# A minibinder against a histidine kinase, side chain by side chain

Our starting design was a 63-residue minibinder that laid its third strand alongside a strand of the target and rested its helix against a target helix. That target was a histidine kinase from the Bacteroidota/Chlorobiota group, possibly a single domain of it.

Target sequence: MSAIDRYYQLIQNEKILLTYKGSMDGETISFLVKLVEKSITEAGEKLAIRKKIVNILVESLQNILNYFAEESLDKSLENESFVVVTCTKQEYEITVGNYLSAQRMKTLKKRIDNVNIMSQEDLQKVYLDILENPKVSMSRGAGLGLIDMARRTQNKINYSFSPYDNDYVLFMMGMVINRVKDTVII

Starting binder: MPEIVVKRYGNRYLFDAELEDADGEKYEIWVVVDLRTEKSLREAVELFRKFAESVERKLRRRR

The two are predicted to dock like this:
Amino acid sequence: MSAIDRYYQLIQNEKILLTYKGSMDGETISFLVKLVEKSITEAGEKLAIRKKIVNILVESLQNILNYFAEESLDKSLENESFVVVTCTKQEYEITVGNYLSAQRMKTLKKRIDNVNIMSQEDLQKVYLDILENPKVSMSRGAGLGLIDMARRTQNKINYSFSPYDNDYVLFMMGMVINRVKDTVII
Amino acid sequence: MPEIVVKRYGNRYLFDAELEDADGEKYEIWVVVDLRTEKSLREAVELFRKFAESVERKLRRRR
């Protein structure tokens, strides 16, 4: 079976700008960021939106890297990490996926749910509080990263957990970036 | 050096590499990316080649 036959549905999806499957480390993140930047720059996307896409991409992929640095999973599970970047007239979406210890699911779900109920005003206040007072109550894993992504996108974070086996679930997270040019967030 | 497959469909390109670890186990990495110019395509292929070589070296030299 040729490579193109295996990926035919992905290649035919005109919304896809980039998709990758494999292990995740610093070189991988650098490689993927360079490819996405080439793609969206050639498409003529505005600088402000390109910066937002890159920031969200780096943060979400760094979460995968940081998780695997803390957890020793089977190499075959680490190699099933993936990212998909899609684009429509209205929005970009960055979806990342990785296997996660089932024990971590409840905590991660709670952190994302807490971020998703915050208003933009709340997100801004919490973001500044953490920056100004790093000793007070720091990140509990990806806390600051999640808050910053929700703040920058102005959208709720989509996520799911799919059972794999007794020890692992497949975690997926989706971040939506609007293409409205008059929206500016620091 | 890993074998690199490059396929084109419109503005989309599949880059695919099959890698081996020290034990001969096969691993695959792949990317689908939308690219609009010949210059960006040439640069992206070179980026992918270097990336695939780096990943394979790490697979073969597991610490």

Every structure and outcome here was computed, not measured in an experiment.

Binder W30, V32 and D34 made backbone hydrogen bonds to target K21, T19 and L17. Binder V31, L47, F48 and F51 gathered around target F31, with salt bridges farther out. Each round mutated the running best, initially this starting design.

## The strands and nearby loops

We began in the third strand with V31->I, which was predicted to be harmful. Valine had touched target Y20 and F31, and isoleucine also reached target L18. The added bulk may have fitted poorly beside the paired strands.

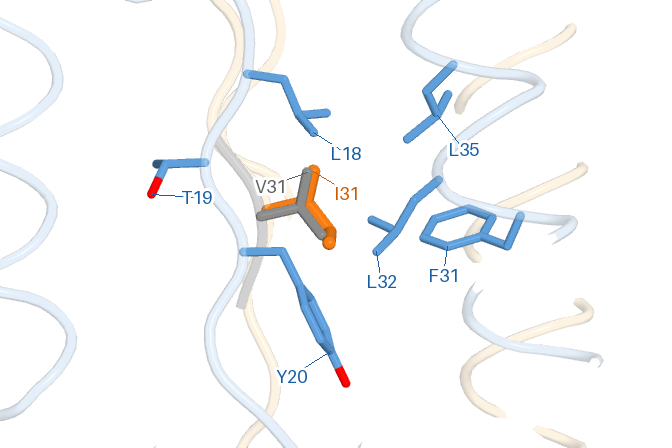
V31->I, with the old side chain gray, the new one orange and target residues, including L18, Y20 and F31, blue. Here and below, any dashes link polar atoms that lie close in one sampled model; the text follows the consensus of the predictions, so the two can differ.

Y9->W, in the first strand, was also predicted to be harmful. Tyrosine had lain against target I11 and Q12, whereas the larger tryptophan met only I11.

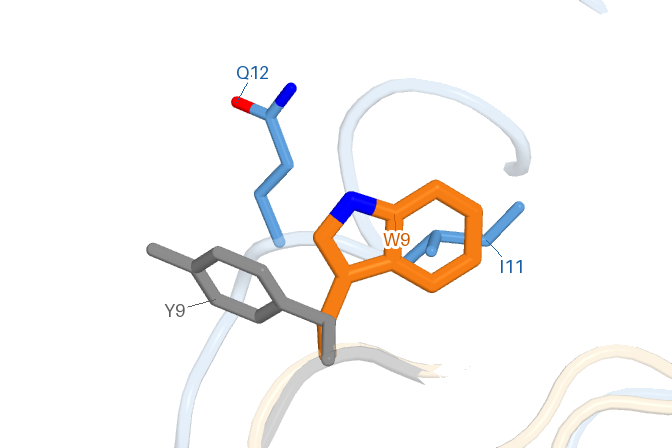
Y9->W beside target I11 and Q12.

The next round combined R12->N in the second strand with R36->V in the loop before the helix, and the prediction was harmful. Arginine 12 had touched target I11 and E14 and hydrogen-bonded to the target backbone at N13, E14 and I16. The shorter asparagine kept only the I16 bond, while valine preserved the loop's contacts with target E42. That points toward position 12, though the round couldn't separate the two.

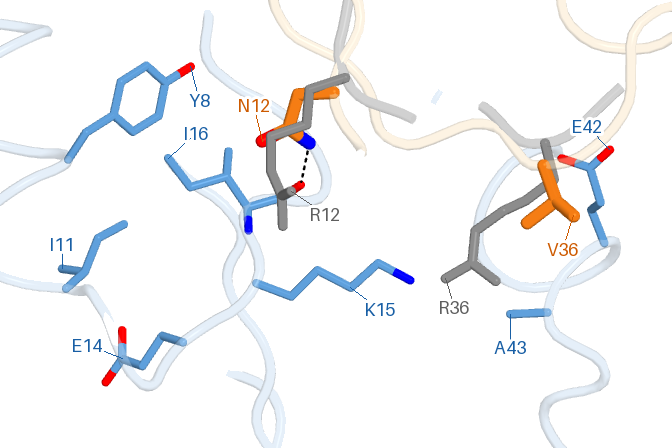
R12->N and R36->V, with target I11, E14, I16 and E42.

Back in the third strand, V32->W came out as harmful in the prediction. The backbone bond to target T19 survived, but valine's packing against target I11 and T19 disappeared. Tryptophan was probably too large to settle there.

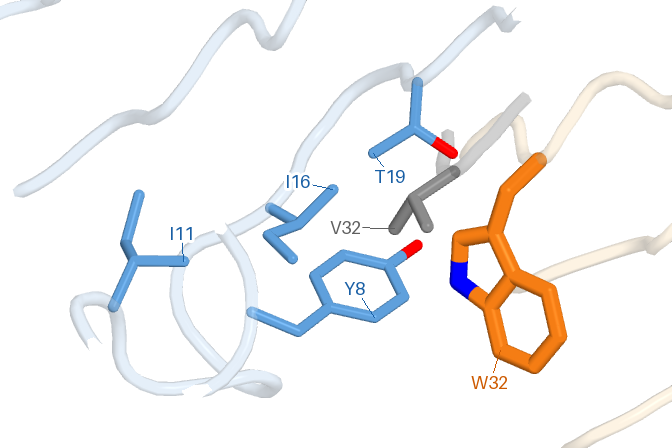
V32->W near target Y8, I11, I16 and T19.

R62->K, near the binder's C terminus, was predicted to be harmless, changing little, and wasn't kept. Arginine had sat near target K75, another positive charge, while lysine found no lasting contact. Any relief from repulsion may have been offset by losses elsewhere, including binder W30's backbone bond to target K21.

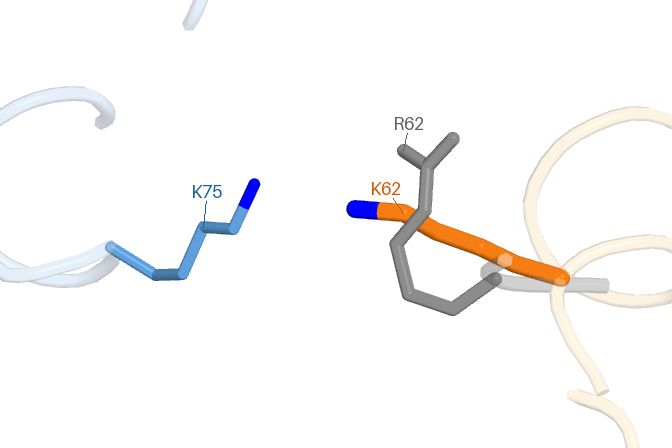
R62->K and target K75.

Reversing a loop charge with R36->E was predicted to do harm. Glutamate kept the packing and backbone hydrogen bond with target E42, but put one acid near another, a plausible source of repulsion.

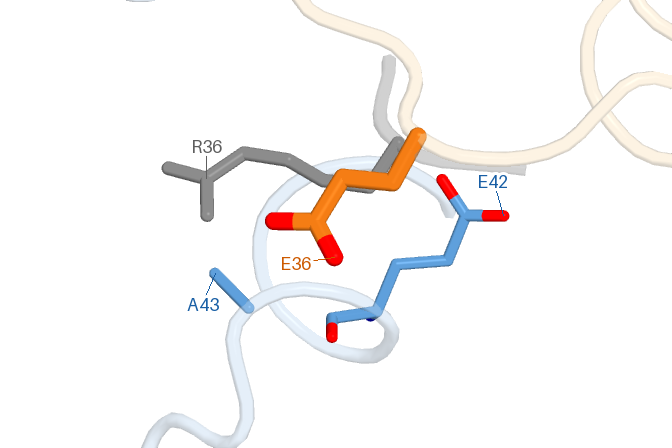
R36->E beside target E42 and A43.

Next door, L35->F was a harmful mutation by prediction. Leucine had only grazed target K38 and E42, while phenylalanine pressed against target L35, K38 and S39. Meanwhile binder R12 lost its bonds to target N13 and E14 and found other partners, so the ring may have shifted the binder.

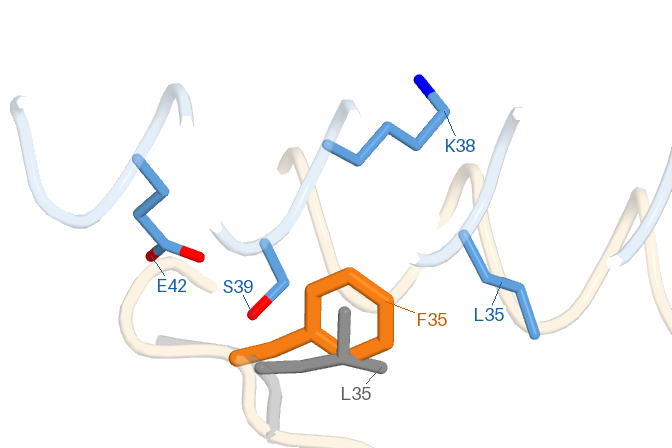
Binder L35->F among target L35, K38, S39 and E42.

V31->H, in the third strand, was predicted to be severely harmful. The variant couldn't be placed reliably on the target. Valine had faced target Y20 and F31, a greasy environment that presumably suited a polar ring badly.

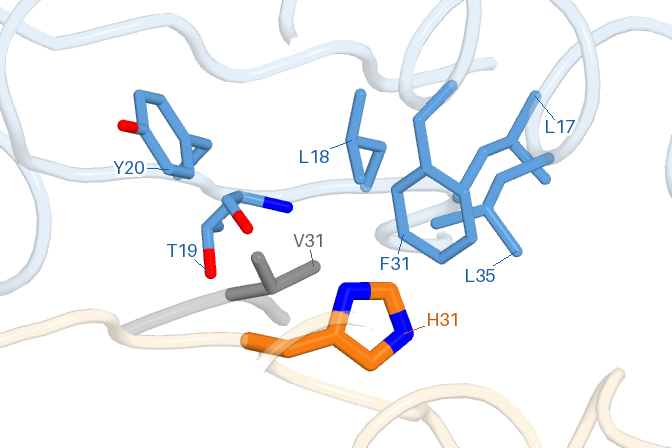
V31->H with target L18, Y20, F31 and L35.

## The helix and its surroundings

In the helix, F48->L was predicted to be very harmful. Leucine still touched target F31, as phenylalanine had, but binder W30 came away from target L10 and T19. Perhaps the aromatic ring helped hold helix and sheet in position. The local contact alone didn't explain so large an effect.

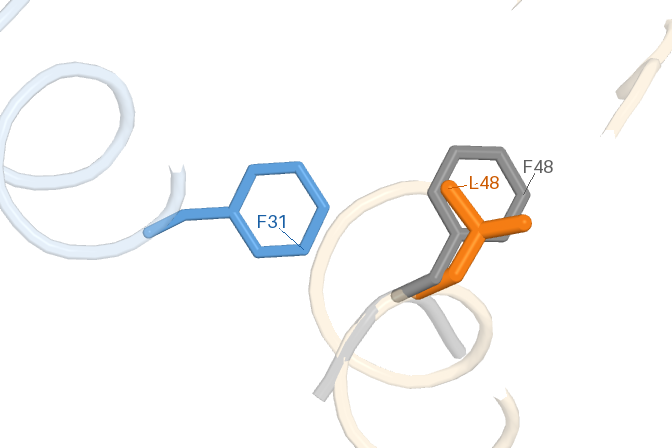
F48->L against target F31.

Together, V31->L in the third strand and E43->D in the helix were predicted to be harmful. Leucine added target L18 and L35 to valine's partners, and aspartate kept the salt bridge to target K38. However, binder V32 and L47 lost their packing with target T19 and K34, respectively. Either mutation could have been responsible.

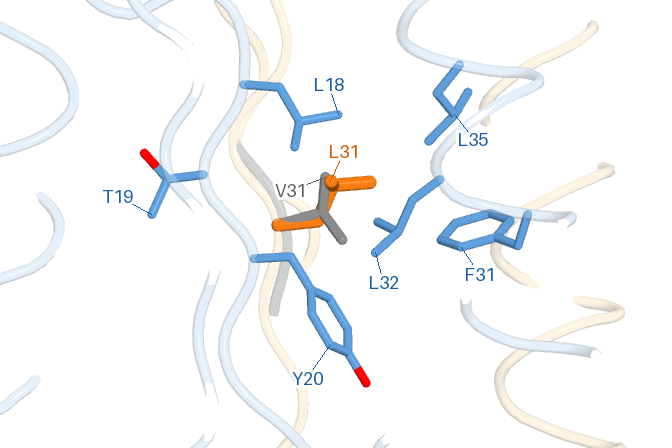
V31->L amid target L18, Y20, F31 and L35.

For A44->K, also in the helix, the prediction was strongly harmful. Alanine had merely brushed target L35. Lysine lay against target L35 and K38, hydrogen-bonded to target S39 and made a salt bridge with target E42. But binder D34 and R36 lost their backbone bonds to those last two residues, suggesting that lysine displaced the loop.

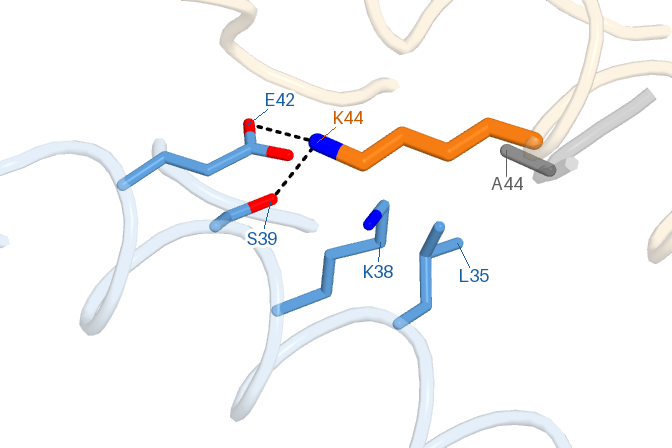
A44->K with target L35, K38, S39 and E42.

Pairing Y9->R in the first strand with E43->Q in the helix was predicted to be harmful. Arginine retained tyrosine's contacts with target I11 and Q12. Neutral glutamine traded the salt bridge to target K38 for a hydrogen bond and packing, a possible cost that this round didn't isolate.

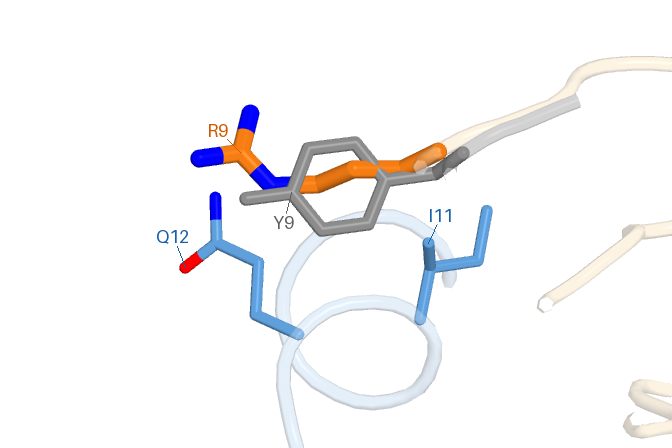
Y9->R beside target I11 and Q12.

Then came E43->A alone, likewise predicted to be harmful. Alanine hardly reached target K38, and the salt bridge vanished, supporting the idea that a negative charge was useful here.

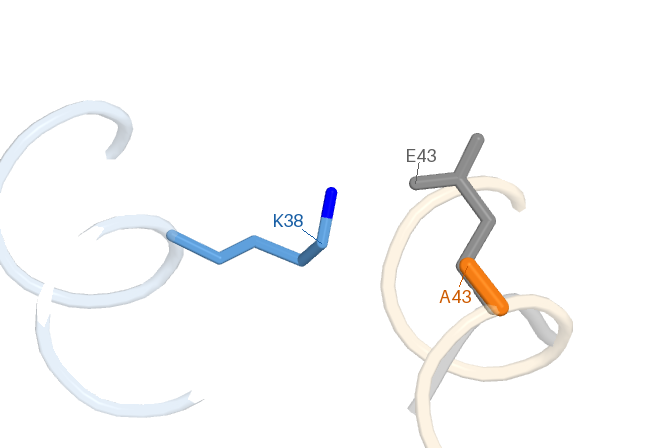
E43->A opposite target K38.

In the loop before the helix, L35->Q was predicted to be highly harmful, and no dependable binding arrangement emerged. Leucine's faint contacts with target K38 and E42 didn't explain that. It may instead have supported the binder's own fold.

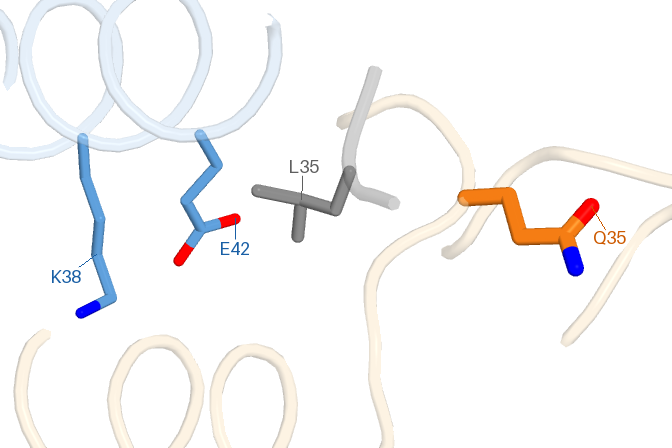
Binder L35->Q near target K38 and E42.

Toward the helix's far end, K58->L was also very harmful in the prediction. Lysine had formed salt bridges with target D25 and E27, which leucine couldn't make, and the variant's position on the target became uncertain. That acidic patch probably needed a positive partner.

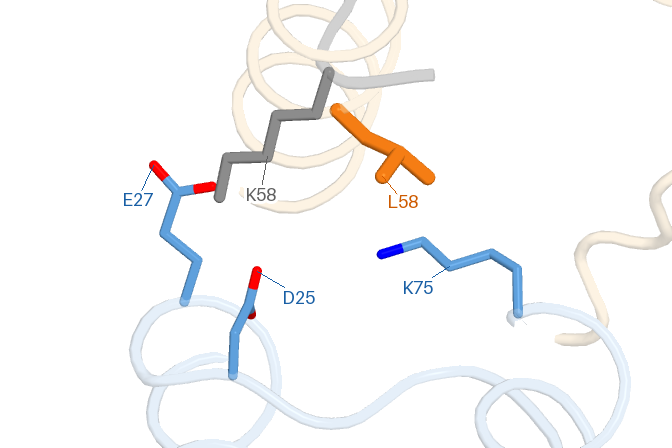
K58->L laid onto the earlier design's pose, with target D25, E27 and K75.

L47->Q, in the middle of the helix, was predicted to be helpful and gave us a new running best. Like leucine, glutamine rested against target F31 and K34, and its polar tip may have better suited a site beside a lysine. Elsewhere, binder E28 gained backbone hydrogen bonds to target K21 and N79, while some packing on target I11 was lost, so the cause remained uncertain.

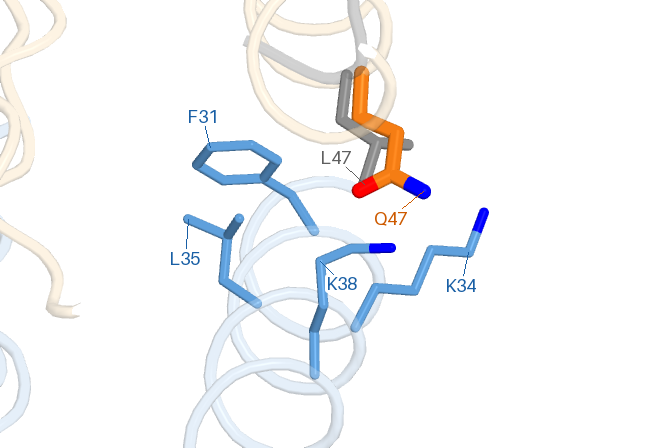
L47->Q with target F31, K34, L35 and K38.

On that background came S40->N and L59->F, at opposite ends of the helix. The pair was predicted to be helpful, and both joined the running best. Asparagine kept serine's hydrogen bond to target E42 and added packing against target K38 and E42. Where leucine had made no lasting contact, phenylalanine met target S23, K75 and N79, and its backbone bonded to K75. Both ends gained contacts, so neither mutation could take sole credit.

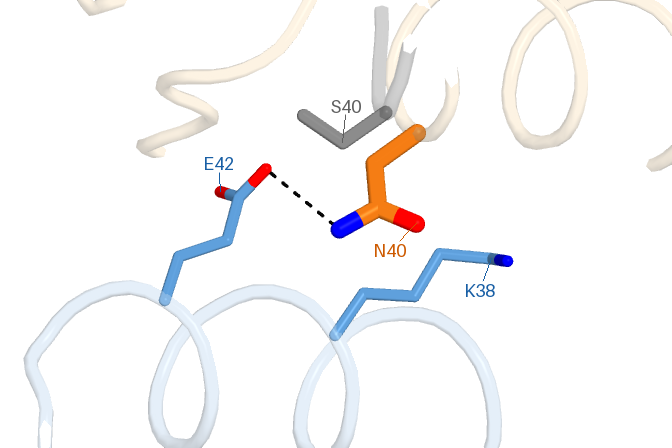
S40->N beside target K38 and E42.

## The aromatic residues of the third strand

Adding Y27->W and W30->D to that running best was predicted to be severely harmful, and neither was kept. Tryptophan 27 preserved tyrosine's contacts with target K75, S76 and N79. Aspartate 30 kept the backbone bond to target K21 but lost the ring's packing against target Y7, L10, T19 and K21. A small acid on that largely nonpolar surface was the likelier cause, though it wasn't tested alone.

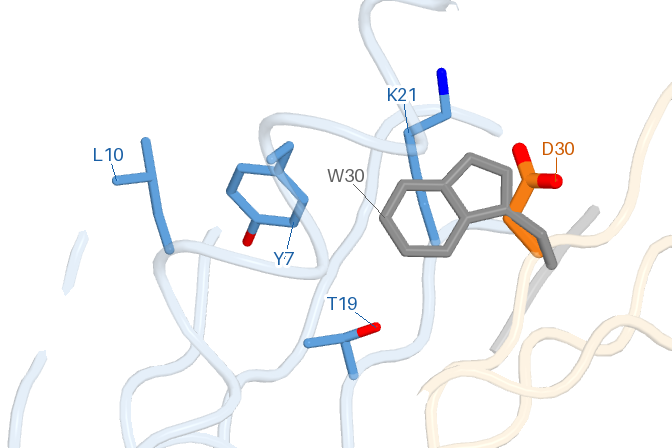
W30->D with target Y7, L10, T19 and K21.

## The interface as a whole

The overall best design carried S40->N, L47->Q and L59->F, and was predicted to be far better than the start.

Its sequence: MPEIVVKRYGNRYLFDAELEDADGEKYEIWVVVDLRTEKNLREAVEQFRKFAESVERKFRRRR

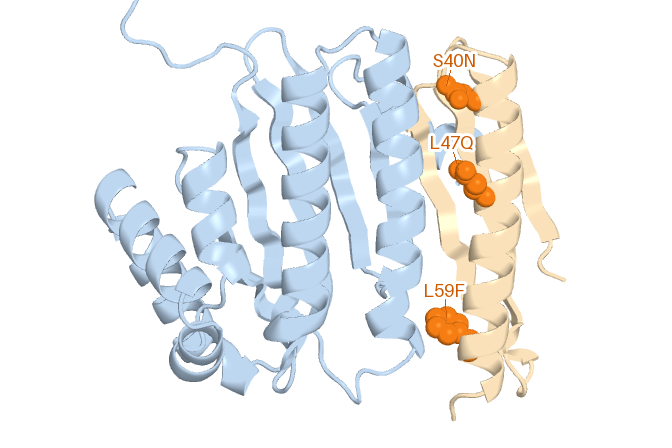
The whole final complex, with the target pale blue, the binder pale orange and side chains that differ from the start as orange spheres.

So what did this target want? The predictions favored a paired strand with compact valines at binder positions 31 and 32 and, probably, a broad aromatic at 30. Nearby, they preferred tyrosine to tryptophan at 9 and seemed to value a long hydrogen-bond donor at 12.

Along the binder's helix, they favored phenylalanine at 48 and glutamine at 47 against target F31, glutamate at 43 facing target K38, and lysine at 58 facing the acidic patch around target D25. Asparagine at 40 and phenylalanine at 59 were favored as a pair.

They argued against extra bulk at binder positions 31 and 32, lysine at 44, an acid at 36, and replacing leucine 35 with either a ring or an amide. Several mutations gained local contacts and still fared worse, so a new contact had to be weighed against what it disturbed elsewhere.